# Substitutions in a minibinder against serine O-acetyltransferase

The starting design was an 83-residue minibinder with three helices. Its target was serine O-acetyltransferase from Alphaproteobacteria, possibly represented here by a single domain.

Target sequence: MILFGIEVPARLAIGPGLVIPHSNGIVIGAGAIGSDVTIYQGVTFGANLADFDFDMDQRPIVEDKVIVTAGAKVIGSVRLGTGAVIGANAVVLSDIPPNMLAVGIPAIARARSKV

Starting design: SRAEALRAANKAMSELKAFFYEVGTSDDVDEVRRAFNRIMDALQKFHDAVPDNPRAQRDYANAASIVREFWEDRQAEHAREHN

Here is the predicted structure of the unmutated complex.
């Protein structure tokens, strides 16, 4: 299924408040997307290649309030914790804790901000 | 068979992670090229093991596209350094 230039699996659960500022080049192979998530252009969520049976555990899980910035790739059985920010062009291959910033190739989680 | 497809998928995921590790950490384009060749071979074997699964074929195409994108970027960087 292609919606607004975005490839989306038919069975994907998406929470309210999804924001897609620029829809070009987005591929959403995630298992779930939470509420108030923002996804920029060129972002790819990719399943673990062993996912023959649409197992949600083999796809990225995007928790609430996550921001995935332009060009980032998020691949496999990973969880993007609530409020995490994925840096532009980062390649995420492991879980990102809540409220962390993930940058680089492969992405490494770093503290975002302090009180 | 399903067993063959799972082995191929697991190998391809392992090589994918190794490729991105080399992209992010290696200064040697030949190390990255060898990692690229390994992941592309593993992806081809995965593709060949799942001929009638449209979802697996799409996942293969997405992975291959990402790998080529990063390899092409690395080749361009190397070419600029060597005229």
């Amino acid at each position: 299924m292609i919606l607004f230039g975005i490839e989306v699996p038919a069975r994907l659960a998406i929470g309210p408040g999804l924001v897609i500022p620029h829809s070009n080049g987005i591929v959403i192979g995630a298992g779930a997307i939470g509420s108030d998530v923002t996804i920029y252009q060129g972002v790819t969520f990719g399943a673990n290649l062993a996912d023959f049976d649409f197992d949600m555990d083999q796809r990225p899980i995007v928790e609430d309030k996550v921001i995935v910035t332009a060009g980032a790739k998020v691949i496999g059985s990973v969880r993007l914790g609530t409020g995490a920010v994925i840096g532009a062009n980062a390649v995420v291959l492991s879980d990102i804790p809540p409220n962390m910033l993930a940058v680089g190739i492969p992405a490494i989680a770093r503290a975002r901000s302090k009180v | 068979s399903r067993a063959e497809a799972l082995r191929a998928a697991n190998k391809a995921m392992s090589e994918l992670k190794a490729f991105f590790y080399e992209v992010g950490t290696s200064d040697d384009v030949d190390e990255v090229r060898r990692a690229f060749n390994r992941i592309m071979d593993a992806l081809q074997k995965f593709h060949d093991a799942v001929p009638d699964n449209p979802r697996a074929q799409r996942d293969y195409a997405n992975a291959a596209s990402i790998v080529r994108e990063f390899w092409e970027d690395r080749q361009a960087e190397h070419a600029r350094e060597h005229n």

All structures and outcomes described here were computed, not measured.

The binder's first helix stretched across the target. At one end, its A5, L6, A9 and M13 lay against a target loop containing N48, L49, A50 and F52, and its R2 formed a salt bridge with target D53. Farther along, binder L16, K17, F20 and V23 met a hydrophobic patch made of target I75, V91, L93 and I105. The second helix added F46 against target L49 and F52. The third brought R55 and A56 to the same loop, and I66, E69 and F70 to the area around target K73.

Each round changed the parent, meaning the best design so far, and was compared with it. Substitutions always refer to the binder.

## Round 1: A9M/L43F

A9M/L43F was predicted to bind far more weakly. Binder A9 had nestled against target L49, A50 and F52, while L43, in the second helix, grazed L49. Both replacements were larger and may have crowded the loop, but the variant could not be placed reliably on the target.

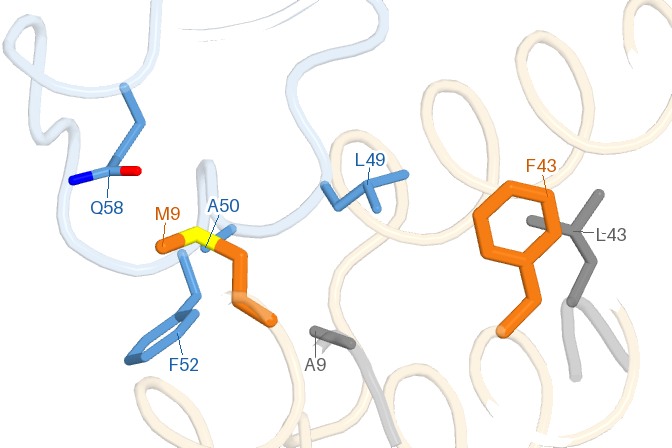
A9M/L43F near target L49, A50 and F52, with old side chains in gray, new ones in orange and target residues in blue. Throughout, dashed lines are the polar contacts of just the one model drawn; the description keeps to bonds found in a majority of the models.

## Round 2: N62M

N62M was expected to hurt badly. The asparagine, in the third helix, had only brushed target V27. Methionine offered a longer, nonpolar side chain, but no dependable binding arrangement emerged, and the slight original contact did not explain why.

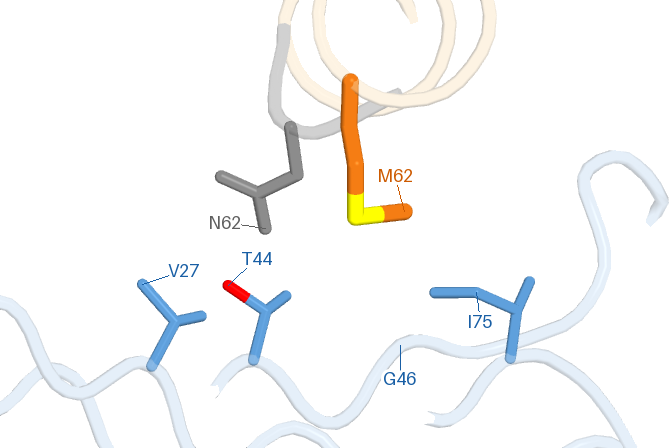
N62M with target V27, T44, G46 and I75.

## Round 3: N62G

With N62G, predicted binding was weaker. The light touch on target V27 disappeared and nothing replaced it. Glycine also tends to destabilize helices, which may have added to the cost.

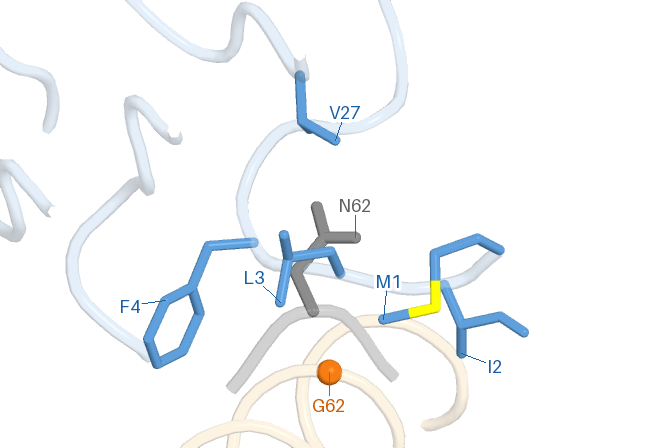
N62G with target V27 and residues M1 to F4.

## Round 4: F20Y/E69D

The F20Y/E69D variant was predicted to bind much more weakly, and its position on the target became uncertain. Binder F20 had rested on target V91, L93 and I105, and E69 had formed a salt bridge with target K73. A hydroxyl on a greasy patch and an acid with shorter reach were both plausible liabilities.

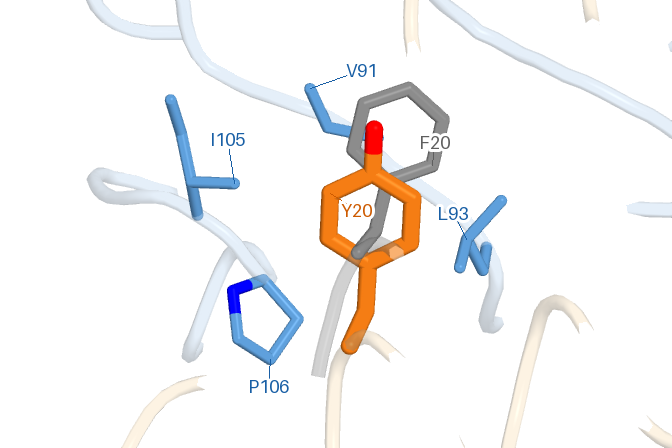
F20Y with target V91, L93, I105 and P106.

## Round 5: E69I/F70Y

E69I/F70Y was expected to hurt severely. Isoleucine could not reproduce the salt bridge to target K73, and tyrosine added a polar group to a ring that had lain against target K73, V91 and I105. No trustworthy complex was obtained, and the two effects could not be separated.

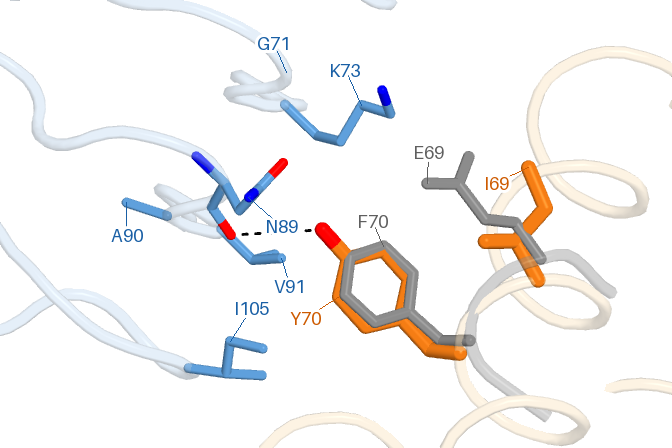
E69I/F70Y with target K73, V91 and I105.

## Round 6: F20W/R55V

Combining F20W with R55V gave far weaker predicted binding. Tryptophan enlarged the ring facing target V91, L93 and I105. Valine removed an arginine that had paired with target D51 and leaned on F54, albeit near the like charge of target R59. Either change could have left the binder without a well-defined placement.

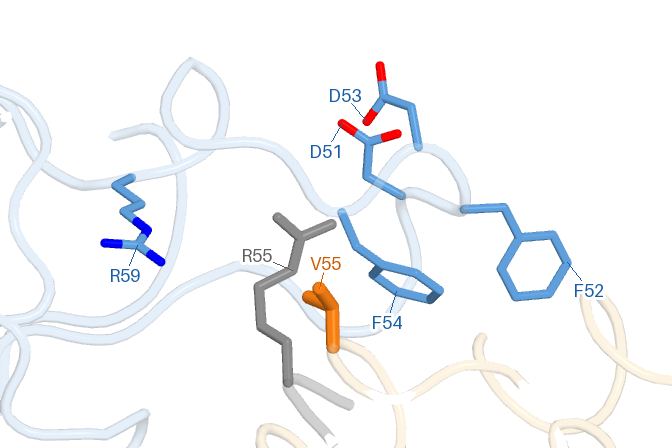
R55V with target D51, F52, D53, F54 and R59.

## Round 7: K17L/F70Q

K17L/F70Q was predicted to bind much more weakly. Binder K17 had lain against target L93, a neighbour that leucine might suit, while glutamine put a polar amide where F70 had covered target V91 and I105. Losing the ring was a plausible cause, though the modelled complex was too uncertain to tell.

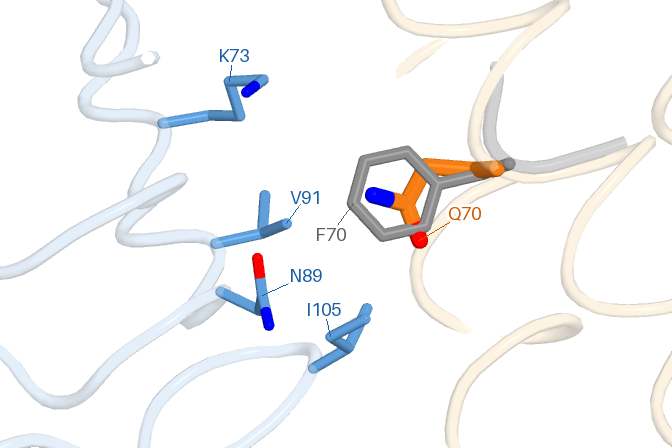
F70Q with target K73, N89, V91 and I105.

## Round 8: F20L

On its own, F20L was expected to hurt greatly, and the binder no longer settled convincingly on the target. Leucine kept the position hydrophobic but lacked phenylalanine's broad, flat face. This suggested that shape mattered as well as greasiness over target V91, L93 and I105.

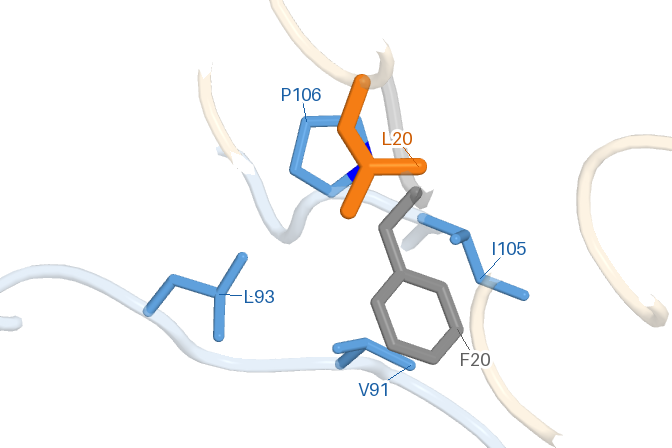
F20L with target V91, L93, I105 and P106.

## Round 9: M13W

M13W led to far weaker predicted binding. Methionine had fitted against target N48 and L49, whereas tryptophan met target I75 and G76. Binder Y21 picked up target P106, but L16 lost I75, V23 lost I105, and R55 lost its salt bridge to D51. The bulky ring appeared to shift the binder and disturb distant contacts.

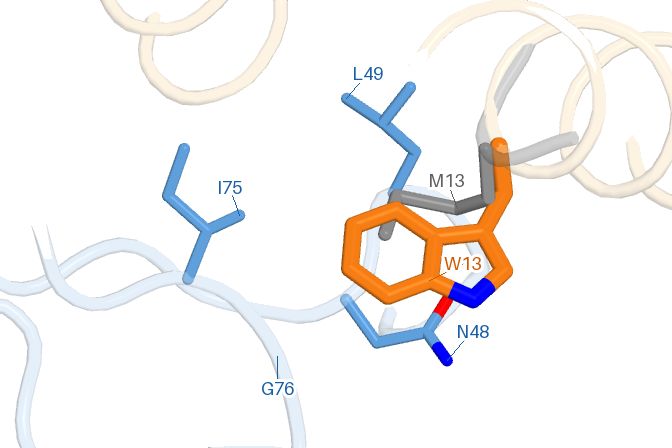
M13W with target N48, L49, I75 and G76.

## Round 10: E69A

E69A was predicted to bind far more weakly. Alanine suits a helix but cannot form the salt bridge that glutamate made with target K73. The variant had no reliable placement, suggesting that this charge pair helped to position the starting design.

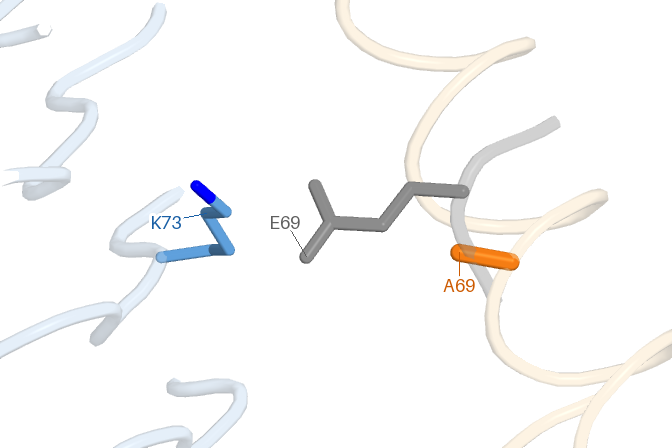
E69A with target K73.

## Round 11: F20V/E69W

A large loss of binding was predicted for F20V/E69W. Valine offered less surface to target V91, L93 and I105, and tryptophan removed the negative charge facing target K73. The complex was again poorly defined, consistent with the single substitutions at both positions.

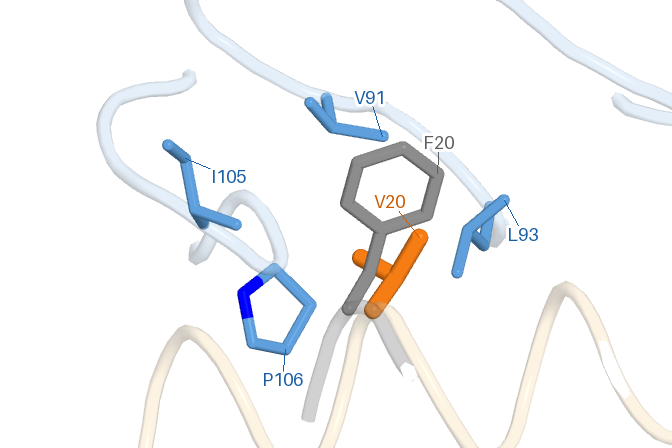
F20V with target V91, L93, I105 and P106.

## Round 12: S14A/D59H

S14A/D59H was predicted to bind more tightly and became the parent. Position 14, in the first helix, made no lasting target contact with either side chain. In the third helix, D59 had only skimmed target A47, L49, D51 and R59. Histidine settled against A47, L49 and D51, hydrogen bonding to both the backbone and the side chain of D51.

Binder R55 traded its salt bridge with target D51 for close packing, R2 gained target F52, and L43 gained target L49. Replacing an acid beside target D51 with a hydrogen-bond donor was the likelier source of the gain, although alanine may have steadied its helix and neither substitution was tested alone.

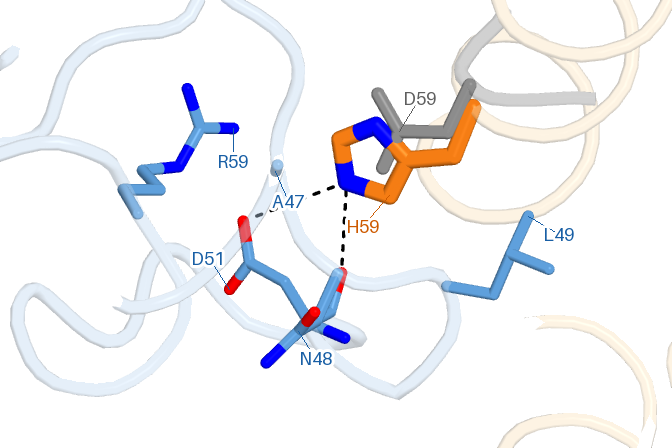
D59H with target A47, N48, L49, D51 and R59.

## Round 13: A63K

A63K was expected to help, and it was carried forward. Alanine, one helical turn beyond binder H59, had scarcely reached target L49. Lysine lay against target L49 and I75 and hydrogen bonded to the backbone of A47. Its hydrocarbon stem and polar tip apparently suited this mixed surface well enough to outweigh the loss of binder V50's contact with target F52.

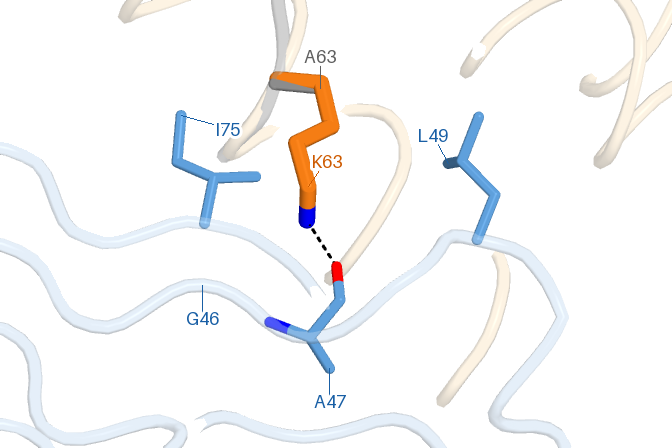
A63K with target G46, A47, L49 and I75.

## Round 14: A56S/N62M

The A56S/N62M variant was predicted to bind more tightly, making it the new parent. Serine touched target F52 more lightly than alanine had. Methionine, however, lay firmly along target T44 and G46, a strand that asparagine had only grazed. Binder L16 and L43 loosened from target I75 and L49 respectively, and R55 lost a hydrogen bond to the backbone of target F52.

N62M alone had been strongly unfavorable in round 2. The neighbouring H59 and K63 may now have held the helix where methionine could fit, or A56S may have contributed. A substitution's value can depend on the sequence around it.

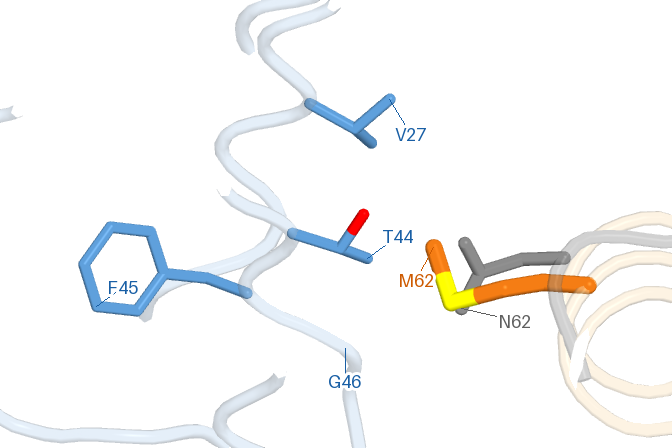
N62M with target V27, T44, F45 and G46.

## Round 15: L16E

L16E was expected to hurt badly. Leucine and glutamate both only brushed target I75, but binder M13 lost target L49, K17 lost L93, and H59 lost A47. A charge in this hydrophobic setting may have unsettled the first helix or its seating on the target.

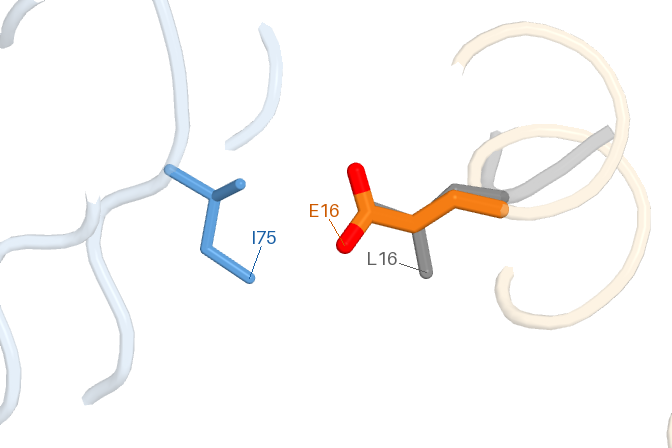
L16E with target I75.

## Round 16: V23R/R55K

For V23R/R55K, predicted binding was much weaker, with no credible arrangement on the target. Arginine put a long, charged side chain where valine had grazed target I105. Lysine kept the positive charge near target R11 and R59 but lacked the flat end group of binder R55, which had lain along target D51 through F54. Either could have been responsible.

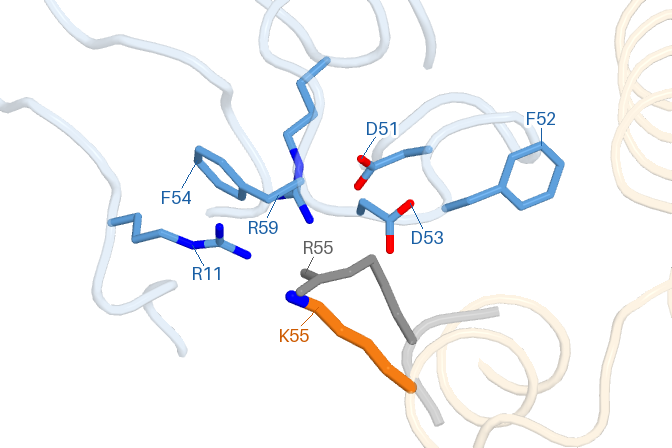
R55K, with the variant laid onto the earlier design's pose, beside target R11, D51 to F54 and R59.

## Round 17: K17I/Y60L

K17I/Y60L was predicted to bind more weakly. Isoleucine maintained the contact with target L93, and leucine at position 60 touched target L49 as lightly as tyrosine had. Binder K63 lost its packing against L49, but the contacts otherwise offered little explanation.

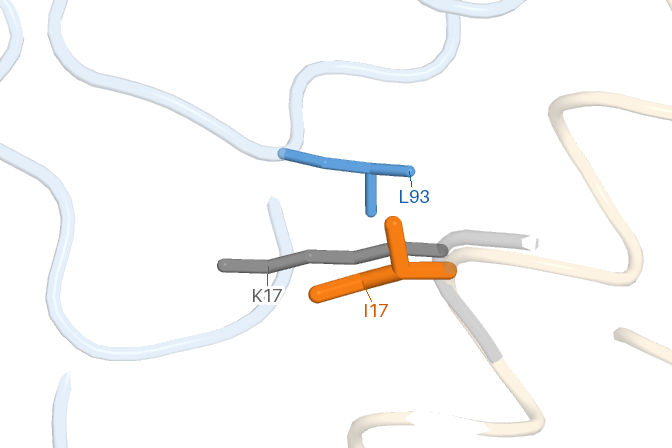
K17I with target L93.

## Round 18: F46Y/N53G

F46Y/N53G was expected to hurt considerably. Tyrosine kept target L49 and hydrogen bonded to its backbone, but lost target F52. Glycine, in a binder loop, gave up N53's hydrogen bond to the backbone of F52.

Binder R2 and R58 gained salt bridges to target D53 and E7 respectively. However, R55 lost its packing on target D51, and H59 lost both target A47 and its bond to the D51 backbone. The new polar contacts apparently could not compensate for a looser grip on the target loop.

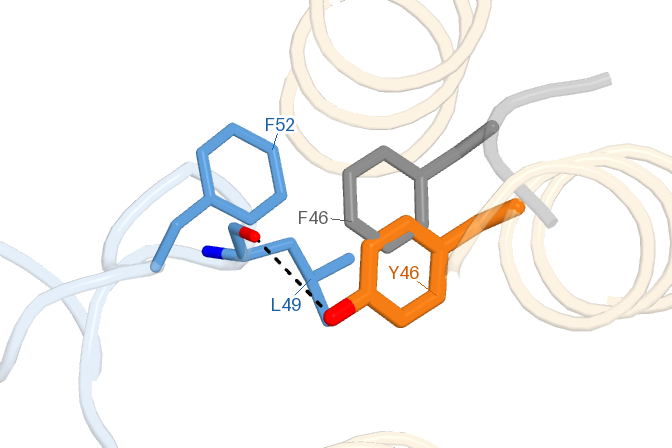
F46Y with target L49 and F52.

## Round 19: S56M/E69D

Weaker binding was predicted for S56M/E69D. Methionine reached target D51 and F52, where serine had only brushed F52, and binder L6 regained F52. Meanwhile, aspartate lost the faint contact E69 still made with target K73, and binder H59 lost target A47. Crowding near H59 or the shorter acid may have outweighed the added packing.

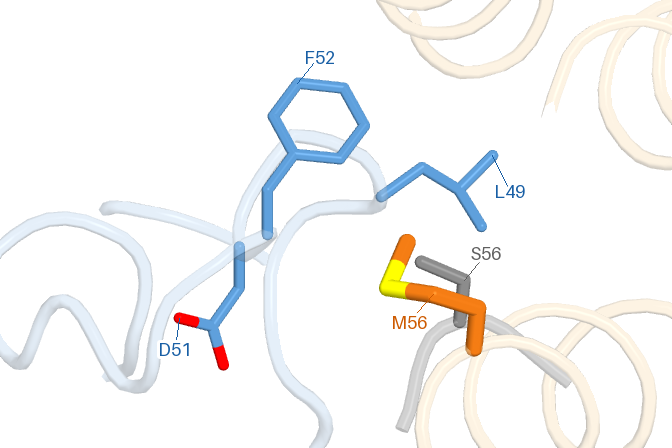
S56M with target L49, D51 and F52.

## The final design and what the target favors

The best design was the one from round 14. It carried S14A/A56S/D59H/N62M/A63K and was predicted to bind far more tightly than the starting design, with a confidently modelled interface.

Final design: SRAEALRAANKAMAELKAFFYEVGTSDDVDEVRRAFNRIMDALQKFHDAVPDNPRSQRHYAMKASIVREFWEDRQAEHAREHN

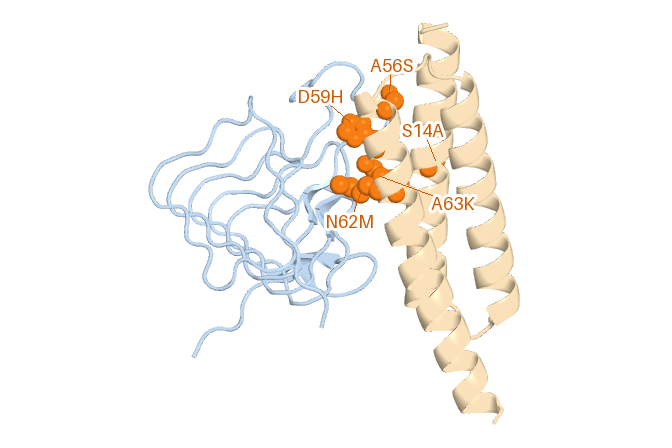
The final complex, with the target in pale blue, the binder in pale orange and side chains that differ from the start as orange spheres.

The predictions favored a close fit to the target loop from A47 to F54. Binder A5, A9, M13 and F46 supplied nonpolar surface there, supported by R2, N53 and R55. Histidine at binder position 59 provided hydrogen bonds to target D51, and lysine at 63 combined packing on target L49 with a bond to the A47 backbone. Methionine at 62 covered target T44 and G46, but was favored only alongside the other retained substitutions.

On the hydrophobic patch of target V91, L93 and I105, the predictions favored phenylalanine at binder positions 20 and 70, with K17 alongside. The evidence was firmer for F20, since F70 was only changed in pairs. Glutamate remained the preferred residue at 69, although its salt bridge to target K73 had faded by the final design.

The predictions argued against a bulky ring at binder position 13, an acid at 16, glycine at 62 and a smaller side chain at 20. They also disfavored variants that gained new contacts while loosening the hold of binder H59 on the target loop.